Scientist: The target is Arabidopsis thaliana chloroplastic transcription termination factor MTEF1 (MTERF1): AGETSDTGILFREKLIYLQDLNVDPHKALRVNPSLRSAPISSVVSVETLLSSTGLSRPAVGRILDMFPDLLTSDPESEILPVLRFLSNEISISEQDIPKSISRCPRLLISSVDYQLRPALTFLKTLGFVGRDTITSRNTVLLVSNVERTLIPKIEYLEEGLGFTREEVAKMVVRSPALLTYSVDNNLVPKVEFFIEEMRGDVKELKRFPQYFSFSLERKIKPRHRLLKEHGILMPLSEMLKVSDGQFNHWLLELRLRSAERR

The starting antibody Fv, with heavy (HC) and light (LC) chains each numbered sequentially, is: VH: QVQLVESGGGVVRPGRSLRLSCAASGFTFSNYGINWVRQAPGKGLEWVAIISYDGSNKYYRDSVKGRFTISRDDSKNTLYLQMNSLRTEDTAVYYCARHPYIWSGYKTFGMDVWGLGTTVTVSS VL: DIVMTQSPLSLSVTPGEPASISCRSSQSLLHSNGYNYLDWYLQKPGHSPQLLIYWGSYRASGVPDRFSGSGSGTEYTLKISRVEAEDVGVYYCMQALQTPFTFGQGTKLEIK

Structure prediction before any mutation:
Amino acid sequence: AGETSDTGILFREKLIYLQDLNVDPHKALRVNPSLRSAPISSVVSVETLLSSTGLSRPAVGRILDMFPDLLTSDPESEILPVLRFLSNEISISEQDIPKSISRCPRLLISSVDYQLRPALTFLKTLGFVGRDTITSRNTVLLVSNVERTLIPKIEYLEEGLGFTREEVAKMVVRSPALLTYSVDNNLVPKVEFFIEEMRGDVKELKRFPQYFSFSLERKIKPRHRLLKEHGILMPLSEMLKVSDGQFNHWLLELRLRSAERR
Amino acid sequence: QVQLVESGGGVVRPGRSLRLSCAASGFTFSNYGINWVRQAPGKGLEWVAIISYDGSNKYYRDSVKGRFTISRDDSKNTLYLQMNSLRTEDTAVYYCARHPYIWSGYKTFGMDVWGLGTTVTVSS
Amino acid sequence: DIVMTQSPLSLSVTPGEPASISCRSSQSLLHSNGYNYLDWYLQKPGHSPQLLIYWGSYRASGVPDRFSGSGSGTEYTLKISRVEAEDVGVYYCMQALQTPFTFGQGTKLEIK
């Protein structure tokens, strides 16, 4: 239907435009077939709106390559409302808008009414308000579905670990990244290792939720193994917050103090 | 049917005031920044002022700073230019001109819709 | 203020032949965000200006593909591949990098 509406010259011009923007034209057409029939002026109007926020041309190109459906979006009805939501409802400064978009380009393909605002409303019930409100650094939480993603993570922290809703709310406000971790692939394995292998008290996880940000295989397990091998007890924060160099230095220092052994 | 229509021009003596209006239709006025651009008889184009989409940023050429005030009333879809202490060198046709999708008030990349202009003559 | 200088100031062209207009700025119009803040406008006799090109090379909606812009930094060119009678008028470049925005002097294009 619209696939032959461009002449060879006009279609070639669109492909050159996309290549110049570092958007893979073949990928873009595969993901968004409507792009074939879209006027180049409509496609360019999307770049125009995004650049007006202060995004650099390479950043605009990267976003459009990541989400080619944006190339046929109507700027005023589909993109501008997201920008206005970030500015007016999240109160992100003009200077920080491009940073927020660059950190989470998925915002631009998200419905304000059906995704972003419901997510914001839910996050406010957890305490993301005032000083602890959503910022340009954690807008990724706004693209998470409340019922399918956010609520199950809250429920795991409540029911799986035995924390109250108030305690969980304080944990996630202090460490918002908790709401970005997979229950099955991150939270559960790390809790199991902590309880079963490290013999830890779950209350320590409440005090140090950053535990879940560390690699189980590359940091948690190796450091625990070394501490266990030398009979050393160390709080999670001391065990995990330091570089490998500092950890090894502290381990050596503790070994010299506690005993000579071999 | 995107349209801008200027009004309020006329003949005045030096030192007097005029207020120009620019009525917008066919687009969501509150999404756009708007400029005033003028053209003296037989001369080229000269940018005068710009106002951001929300009215928070206003910029002027030096020769009109302190004398001209740009403003907007989004409830009436109307742009204004208050011109005080008019000089003979302010004699020109004044155009309002829209920028597409202006987020920031001074980063411009094309005035895609222009009005027909209104004539201001300042003479003794 | 950024000074914009156009060349030539007047141009007489036979229909069907190409035309080229140059615009030089007193400082670079290439912003660190990668965009060149340079517009081209056409003012036909008795009419208000109309946008042809923005960001140095981006053609405005509805503008025929015989118009093209090129250049970067301090030097920009507007080309018309085949001049038509409706192309007569005065062509202006304008920098939109910083206020005050400034136009070139204009280039009058005539047929003949």

Colleague: All structures and outcomes here are computed predictions, not experimental measurements.

Scientist: What does HC Thr28Lys do?

Colleague: It causes a large predicted loss. The CDR-H1 threonine only grazes target Glu76, and although lysine might seem a natural partner for that acid, the variant cannot be placed reliably on the target. The contacts do not explain why.

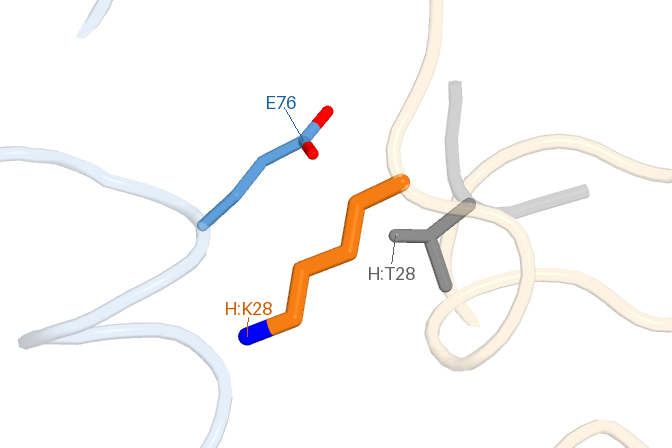
HC Thr28Lys beside target Glu76, with the old side chain gray, the new one orange and the target blue. In every panel, a dashed line is a polar contact in that particular model; the text goes by what most predictions agree on, which may be fewer bonds.

Scientist: And HC Tyr53Trp, in CDR-H2?

Colleague: Predicted binding is sharply reduced. Tyrosine rests against target Arg84, whereas tryptophan yields no dependable arrangement of the complex. The larger ring may be hard to accommodate in this particular sequence.

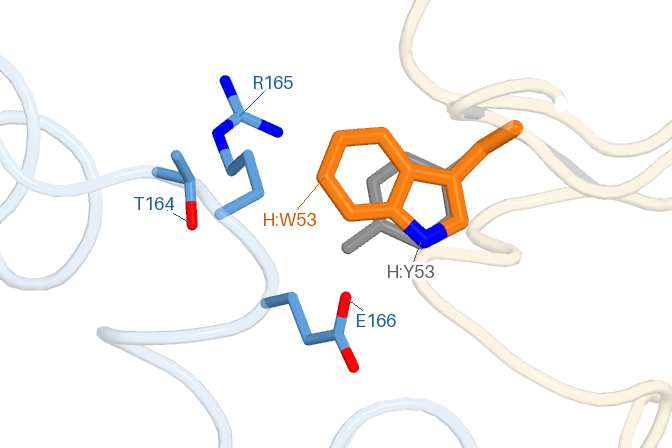
HC Tyr53Trp, with the old binder overlaid on the new pose and target Thr164, Arg165 and Glu166 drawn.

Scientist: What about HC Lys107Arg, in CDR-H3?

Colleague: It outperforms the start in silico and becomes the parent sequence. Neither positively charged residue touches the target steadily, and HC Trp103 loses its contact with target Ile97, so the interface offers no evident reason for the gain.

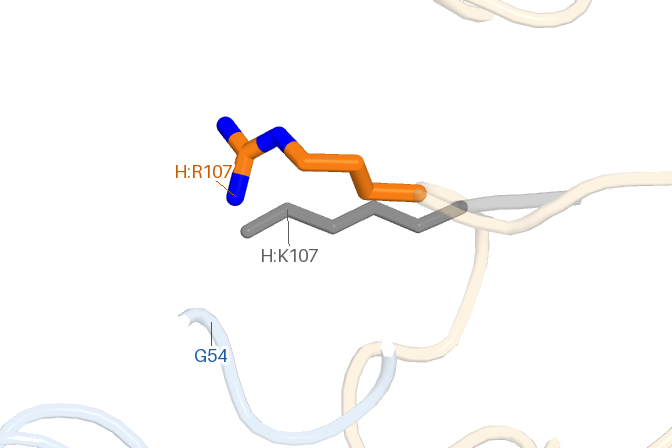
HC Lys107Arg, shown with target Gly54.

Scientist: How does HC Arg107Lys/Thr108Ile compare?

Colleague: It scores far below the parent sequence. Neither CDR-H3 position has a steady target contact beforehand, and the variant has no trustworthy pose. Undoing the arginine probably accounts for part of the loss, and replacing polar threonine with hydrophobic isoleucine may also disturb the loop.

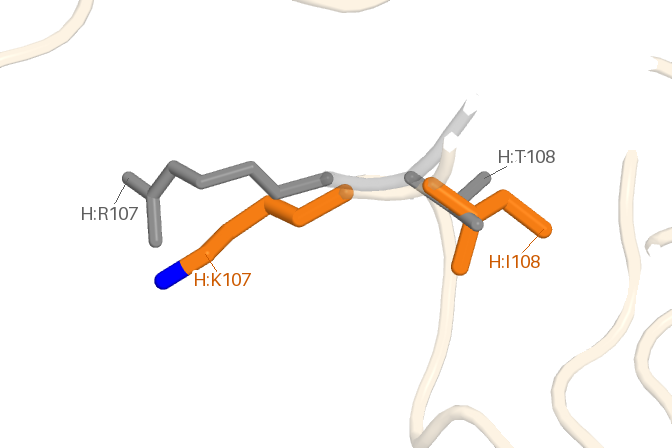
HC Arg107Lys/Thr108Ile, with the old binder overlaid on the new pose and no target residue near enough to draw.

Scientist: What happens with HC Gly55Ser/Lys58Ile/Ser104Thr?

Colleague: Predicted binding is essentially unchanged, so the parent sequence stays. The two CDR-H2 positions remain without steady contacts. In CDR-H3, threonine keeps serine's light touch on target Ser52 and Glu94 and also brushes Thr53. Elsewhere, gains and losses seem to cancel: HC Asn57 and Ile102 form hydrogen bonds to target Glu94 and Ser52 respectively, while HC Ser30 and Tyr53 let go of target Arg84.

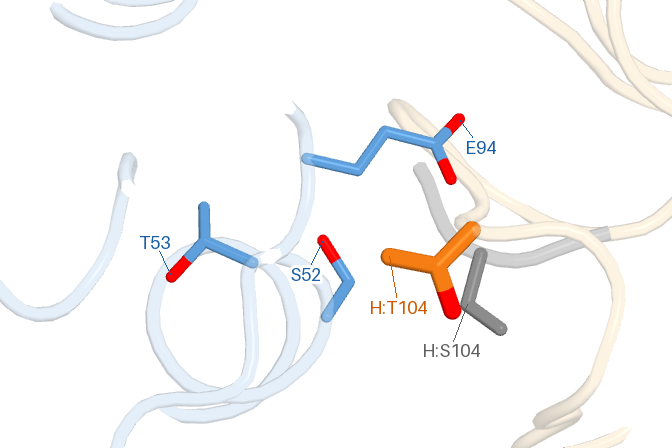
HC Ser104Thr with target Ser52, Thr53 and Glu94.

Scientist: And HC Gly105Ser/Tyr106Gly, within CDR-H3?

Colleague: There is no real predicted gain or loss, and the pair is not kept. Serine gives up glycine's faint contact with target Glu94, while HC position 106 has no steady partner either way, suggesting its ring is dispensable. HC Trp103 gains a backbone hydrogen bond to target Ser52, but HC Ser30 loses its bond to target Arg84.

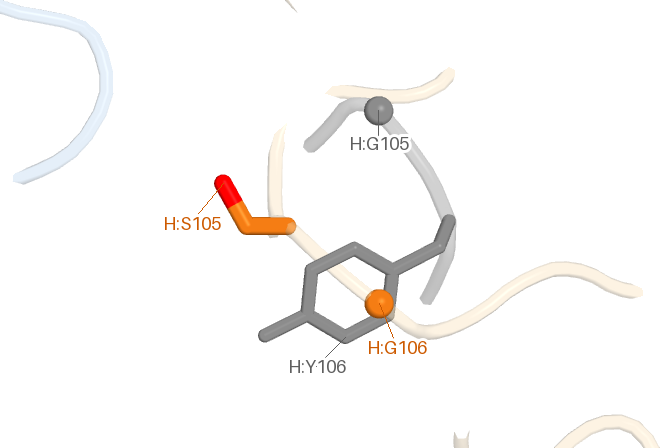
HC Gly105Ser/Tyr106Gly, with the old binder superimposed on the new pose and no target residue within drawing range.

Scientist: How about HC Tyr53Trp/Ser56Arg/Arg98Lys?

Colleague: This variant underperforms in silico. Tryptophan keeps the contact with target Arg84 and extends to Ser87. HC Arg56 hydrogen-bonds to that same serine, which the shorter original residue does not engage, and HC position 98 stays out of steady contact. However, HC Asn31 loses its bond to target Arg84, and HC Tyr32 and Tyr101 stop packing against target Glu76. Those losses may outweigh the additions, though no single mutation can be blamed.

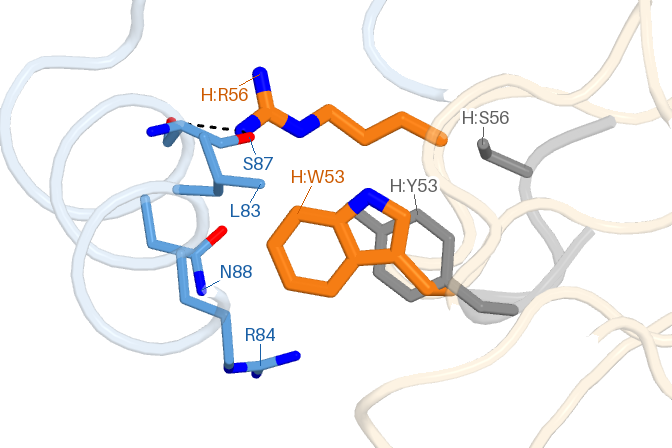
HC Tyr53Trp/Ser56Arg with target Leu83, Arg84, Ser87 and Asn88.

Scientist: What comes of HC Tyr53Trp/Lys58Ile/Tyr101Trp/Ser104Thr?

Colleague: A slight predicted gain makes this the parent sequence. In CDR-H3, HC Trp101 retains tyrosine's contacts with target Leu49, Pro75 and Glu76, and its broader ring also reaches Ser45 and Thr48. It hydrogen-bonds to target Glu76 and, through its backbone, to Ser52. HC Thr104 turns a glancing contact into hydrogen bonds with the target Ser52 backbone and packing against Thr53 and Glu94. HC Trp53 lies on target Arg84 as tyrosine does, and HC Ile58 has no steady partner. The closer CDR-H3 fit plausibly helps, but the four mutations arrive together.

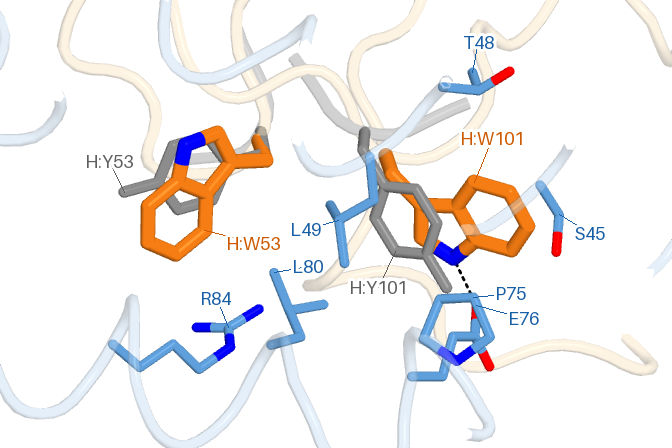
HC Tyr53Trp/Tyr101Trp with target Ser45, Thr48, Leu49, Pro75, Glu76, Leu80 and Arg84.

Scientist: What about HC Trp103Gln/Phe109Gln with LC Tyr35Glu?

Colleague: They are predicted to destabilize the complex severely. In the parent sequence, HC Trp103 covers target Ser52, Thr53, Leu80, Leu83, Arg84 and Ser87, and HC Phe109 sits against target Thr48 and Ser52. LC Tyr35, in CDR-L1, hydrogen-bonds to target Glu47 and packs against it, Ser51 and Arg57. With all three rings replaced by flexible polar groups, no convincing pose emerges. Lost packing and repulsion between LC Glu35 and target Glu47 are likely causes, but cannot be separated.

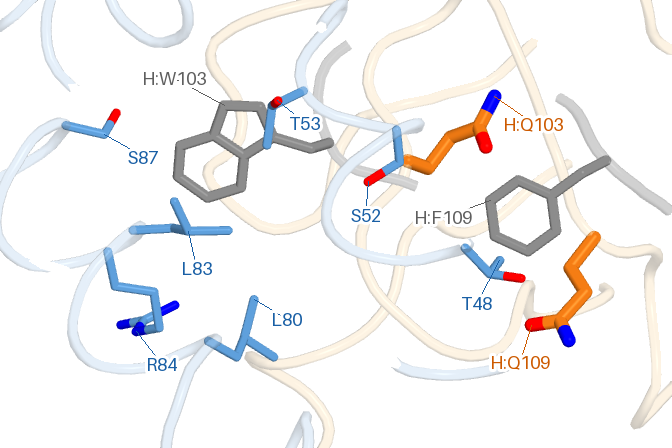
HC Trp103Gln/Phe109Gln with target Thr48, Ser52, Thr53, Leu80, Leu83, Arg84 and Ser87.

Scientist: And the reversion HC Trp53Tyr alone?

Colleague: It scores level with the parent sequence, which keeps tryptophan. Either ring lies against target Arg84, so the larger one appears to add little here and is unlikely to explain the earlier gain.

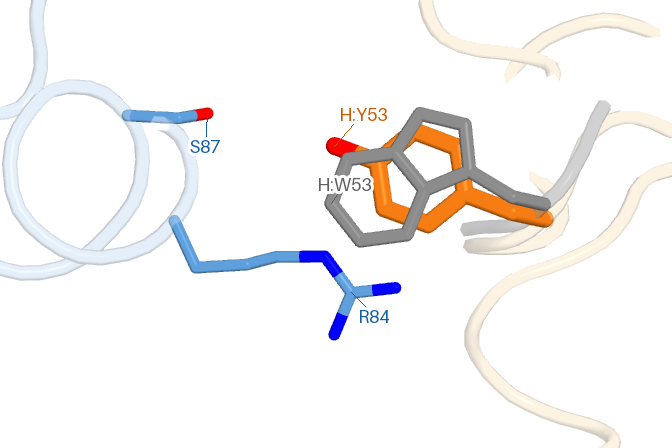
HC Trp53Tyr with target Arg84 and Ser87.

Scientist: How does HC Trp101Tyr/Gly105Ser/Tyr106Gly fare?

Colleague: Predicted binding is slightly improved, and all three mutations enter the parent sequence. Of tryptophan's contacts, HC Tyr101 keeps only the packing against target Leu49 and Glu76. HC Ser105 preserves glycine's backbone hydrogen bond to target Glu94, and HC position 106 remains unengaged. HC Ile102 takes over target Leu83 from HC Trp103, which also loosens from target Ser52 and Thr53. These sparser contacts do not account for the improvement.

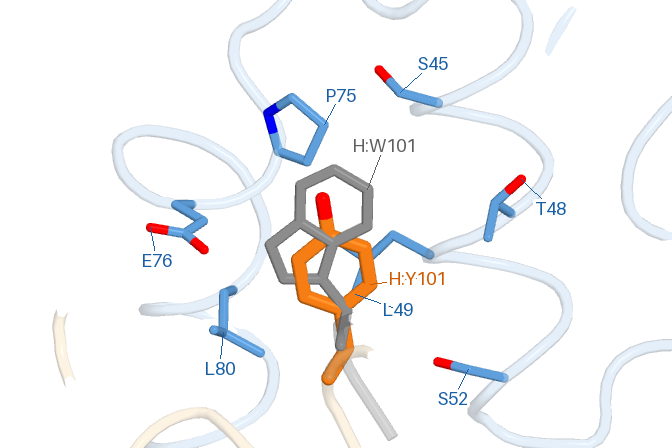
HC Trp101Tyr with target Ser45, Thr48, Leu49, Ser52, Pro75, Glu76 and Leu80.

Scientist: What does HC Tyr101Trp/Trp103Phe/Met111Phe give?

Colleague: It roughly ties in silico and is not carried forward. HC Trp101 adds packing against target Pro75 and Leu80. HC Phe103 makes a backbone hydrogen bond with target Ser52, which tryptophan by now only skims, and HC position 111 has no steady contact before or after. A smaller ring at HC position 103 seems tolerable in this combination.

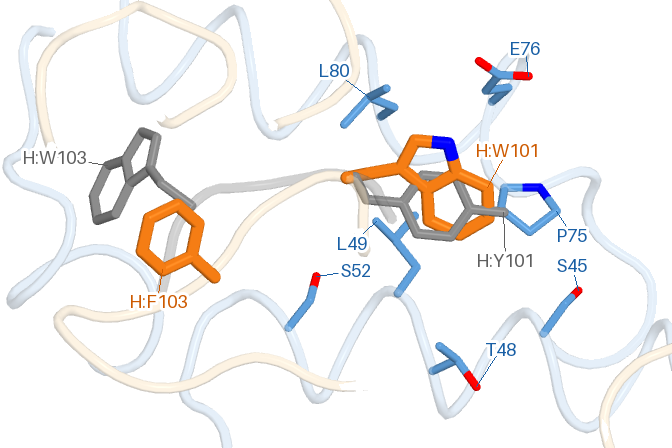
HC Tyr101Trp/Trp103Phe with target Ser45, Thr48, Leu49, Ser52, Pro75, Glu76 and Leu80.

Scientist: And HC Tyr101Trp with LC Tyr54His?

Colleague: The pair scores slightly below the parent sequence. Tryptophan adds contacts with target Thr48 and Pro75, but the LC framework tyrosine's hydrogen bond to that threonine dwindles to a marginal touch. Histidine may be too short to replace it, although that mutation is not isolated.

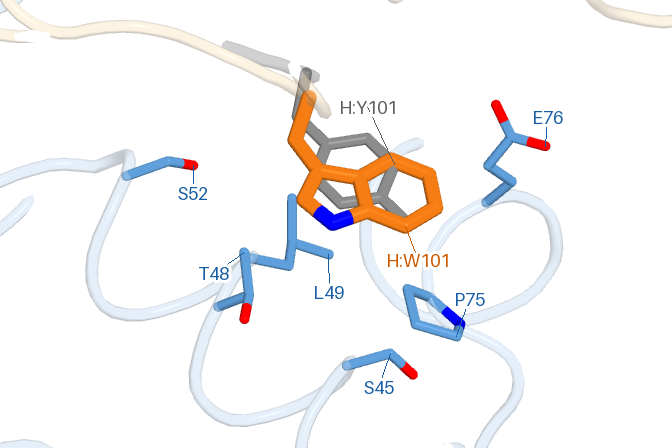
HC Tyr101Trp with target Ser45, Thr48, Leu49, Ser52, Pro75 and Glu76.

Scientist: What about HC Ser30Asp/Tyr101Trp?

Colleague: Predicted binding is about the same, so the parent sequence stands. In CDR-H1, aspartate replaces serine's backbone hydrogen bond to target Arg84 with a salt bridge. HC Trp101 keeps target Leu49, trades Glu76 for Pro75 and Leu80, and bonds through its backbone to Ser52. The new charge pair may only repay the cost of shedding water, though its effect is mixed with tryptophan's.

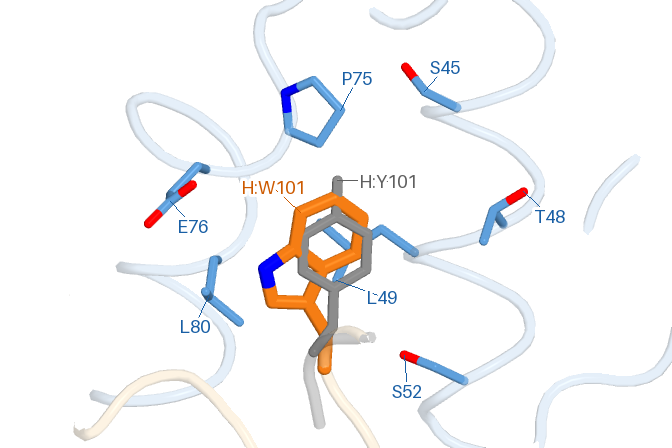
HC Tyr101Trp with target Ser45, Thr48, Leu49, Ser52, Pro75, Glu76 and Leu80.

Scientist: Which design is best overall?

Colleague: The one carrying HC Tyr53Trp/Lys58Ile/Ser104Thr/Gly105Ser/Tyr106Gly/Lys107Arg. It far outperforms the start in silico, with moderate confidence in its modelled interface. Its sequence is: VH: QVQLVESGGGVVRPGRSLRLSCAASGFTFSNYGINWVRQAPGKGLEWVAIISWDGSNIYYRDSVKGRFTISRDDSKNTLYLQMNSLRTEDTAVYYCARHPYIWTSGRTFGMDVWGLGTTVTVSS VL: DIVMTQSPLSLSVTPGEPASISCRSSQSLLHSNGYNYLDWYLQKPGHSPQLLIYWGSYRASGVPDRFSGSGSGTEYTLKISRVEAEDVGVYYCMQALQTPFTFGQGTKLEIK

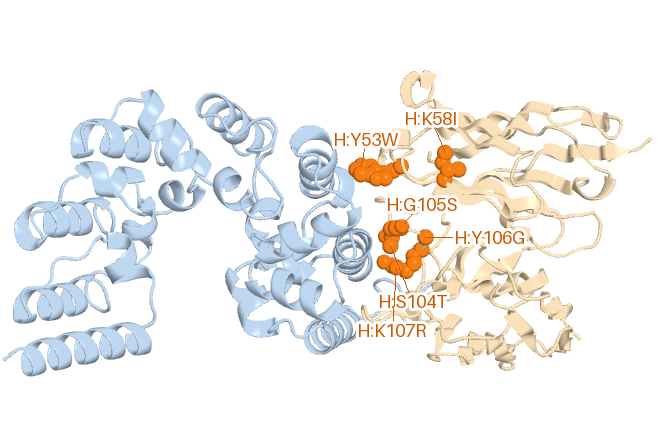
The whole final complex, with the target pale blue, the binder pale orange and side chains that differ from the start as orange spheres.

Scientist: So what does this target want from a binder?

Colleague: The predictions favor aromatic and hydrophobic side chains laid against its helices, edged by hydrogen bonds. LC Tyr35, Trp55 and Tyr58, with HC Phe109, cover the target surface around Glu47, Thr48, Ser51 and Ser52, while LC Tyr54 bonds to target Thr48 and LC Asn33 to the target Arg57 backbone. HC Tyr101 meets target Leu49 and Glu76, and HC Ile102 meets target Leu83. Polar partners complete the site: HC Ser30 and Asn31 for target Arg84, HC Tyr32 for target Glu76, and HC Asn57 and the Ser105 backbone for target Glu94.

Tyrosine or tryptophan can serve at HC positions 53 and 101, though tryptophan at 53 depends heavily on the surrounding sequence. Arginine is favored over lysine at HC position 107 despite having no steady contact. The predictions argue against HC Lys28, against making the interface rings polar together and, more tentatively, against HC Ile108 and LC His54. Extra contacts alone are a poor guide to predicted gain.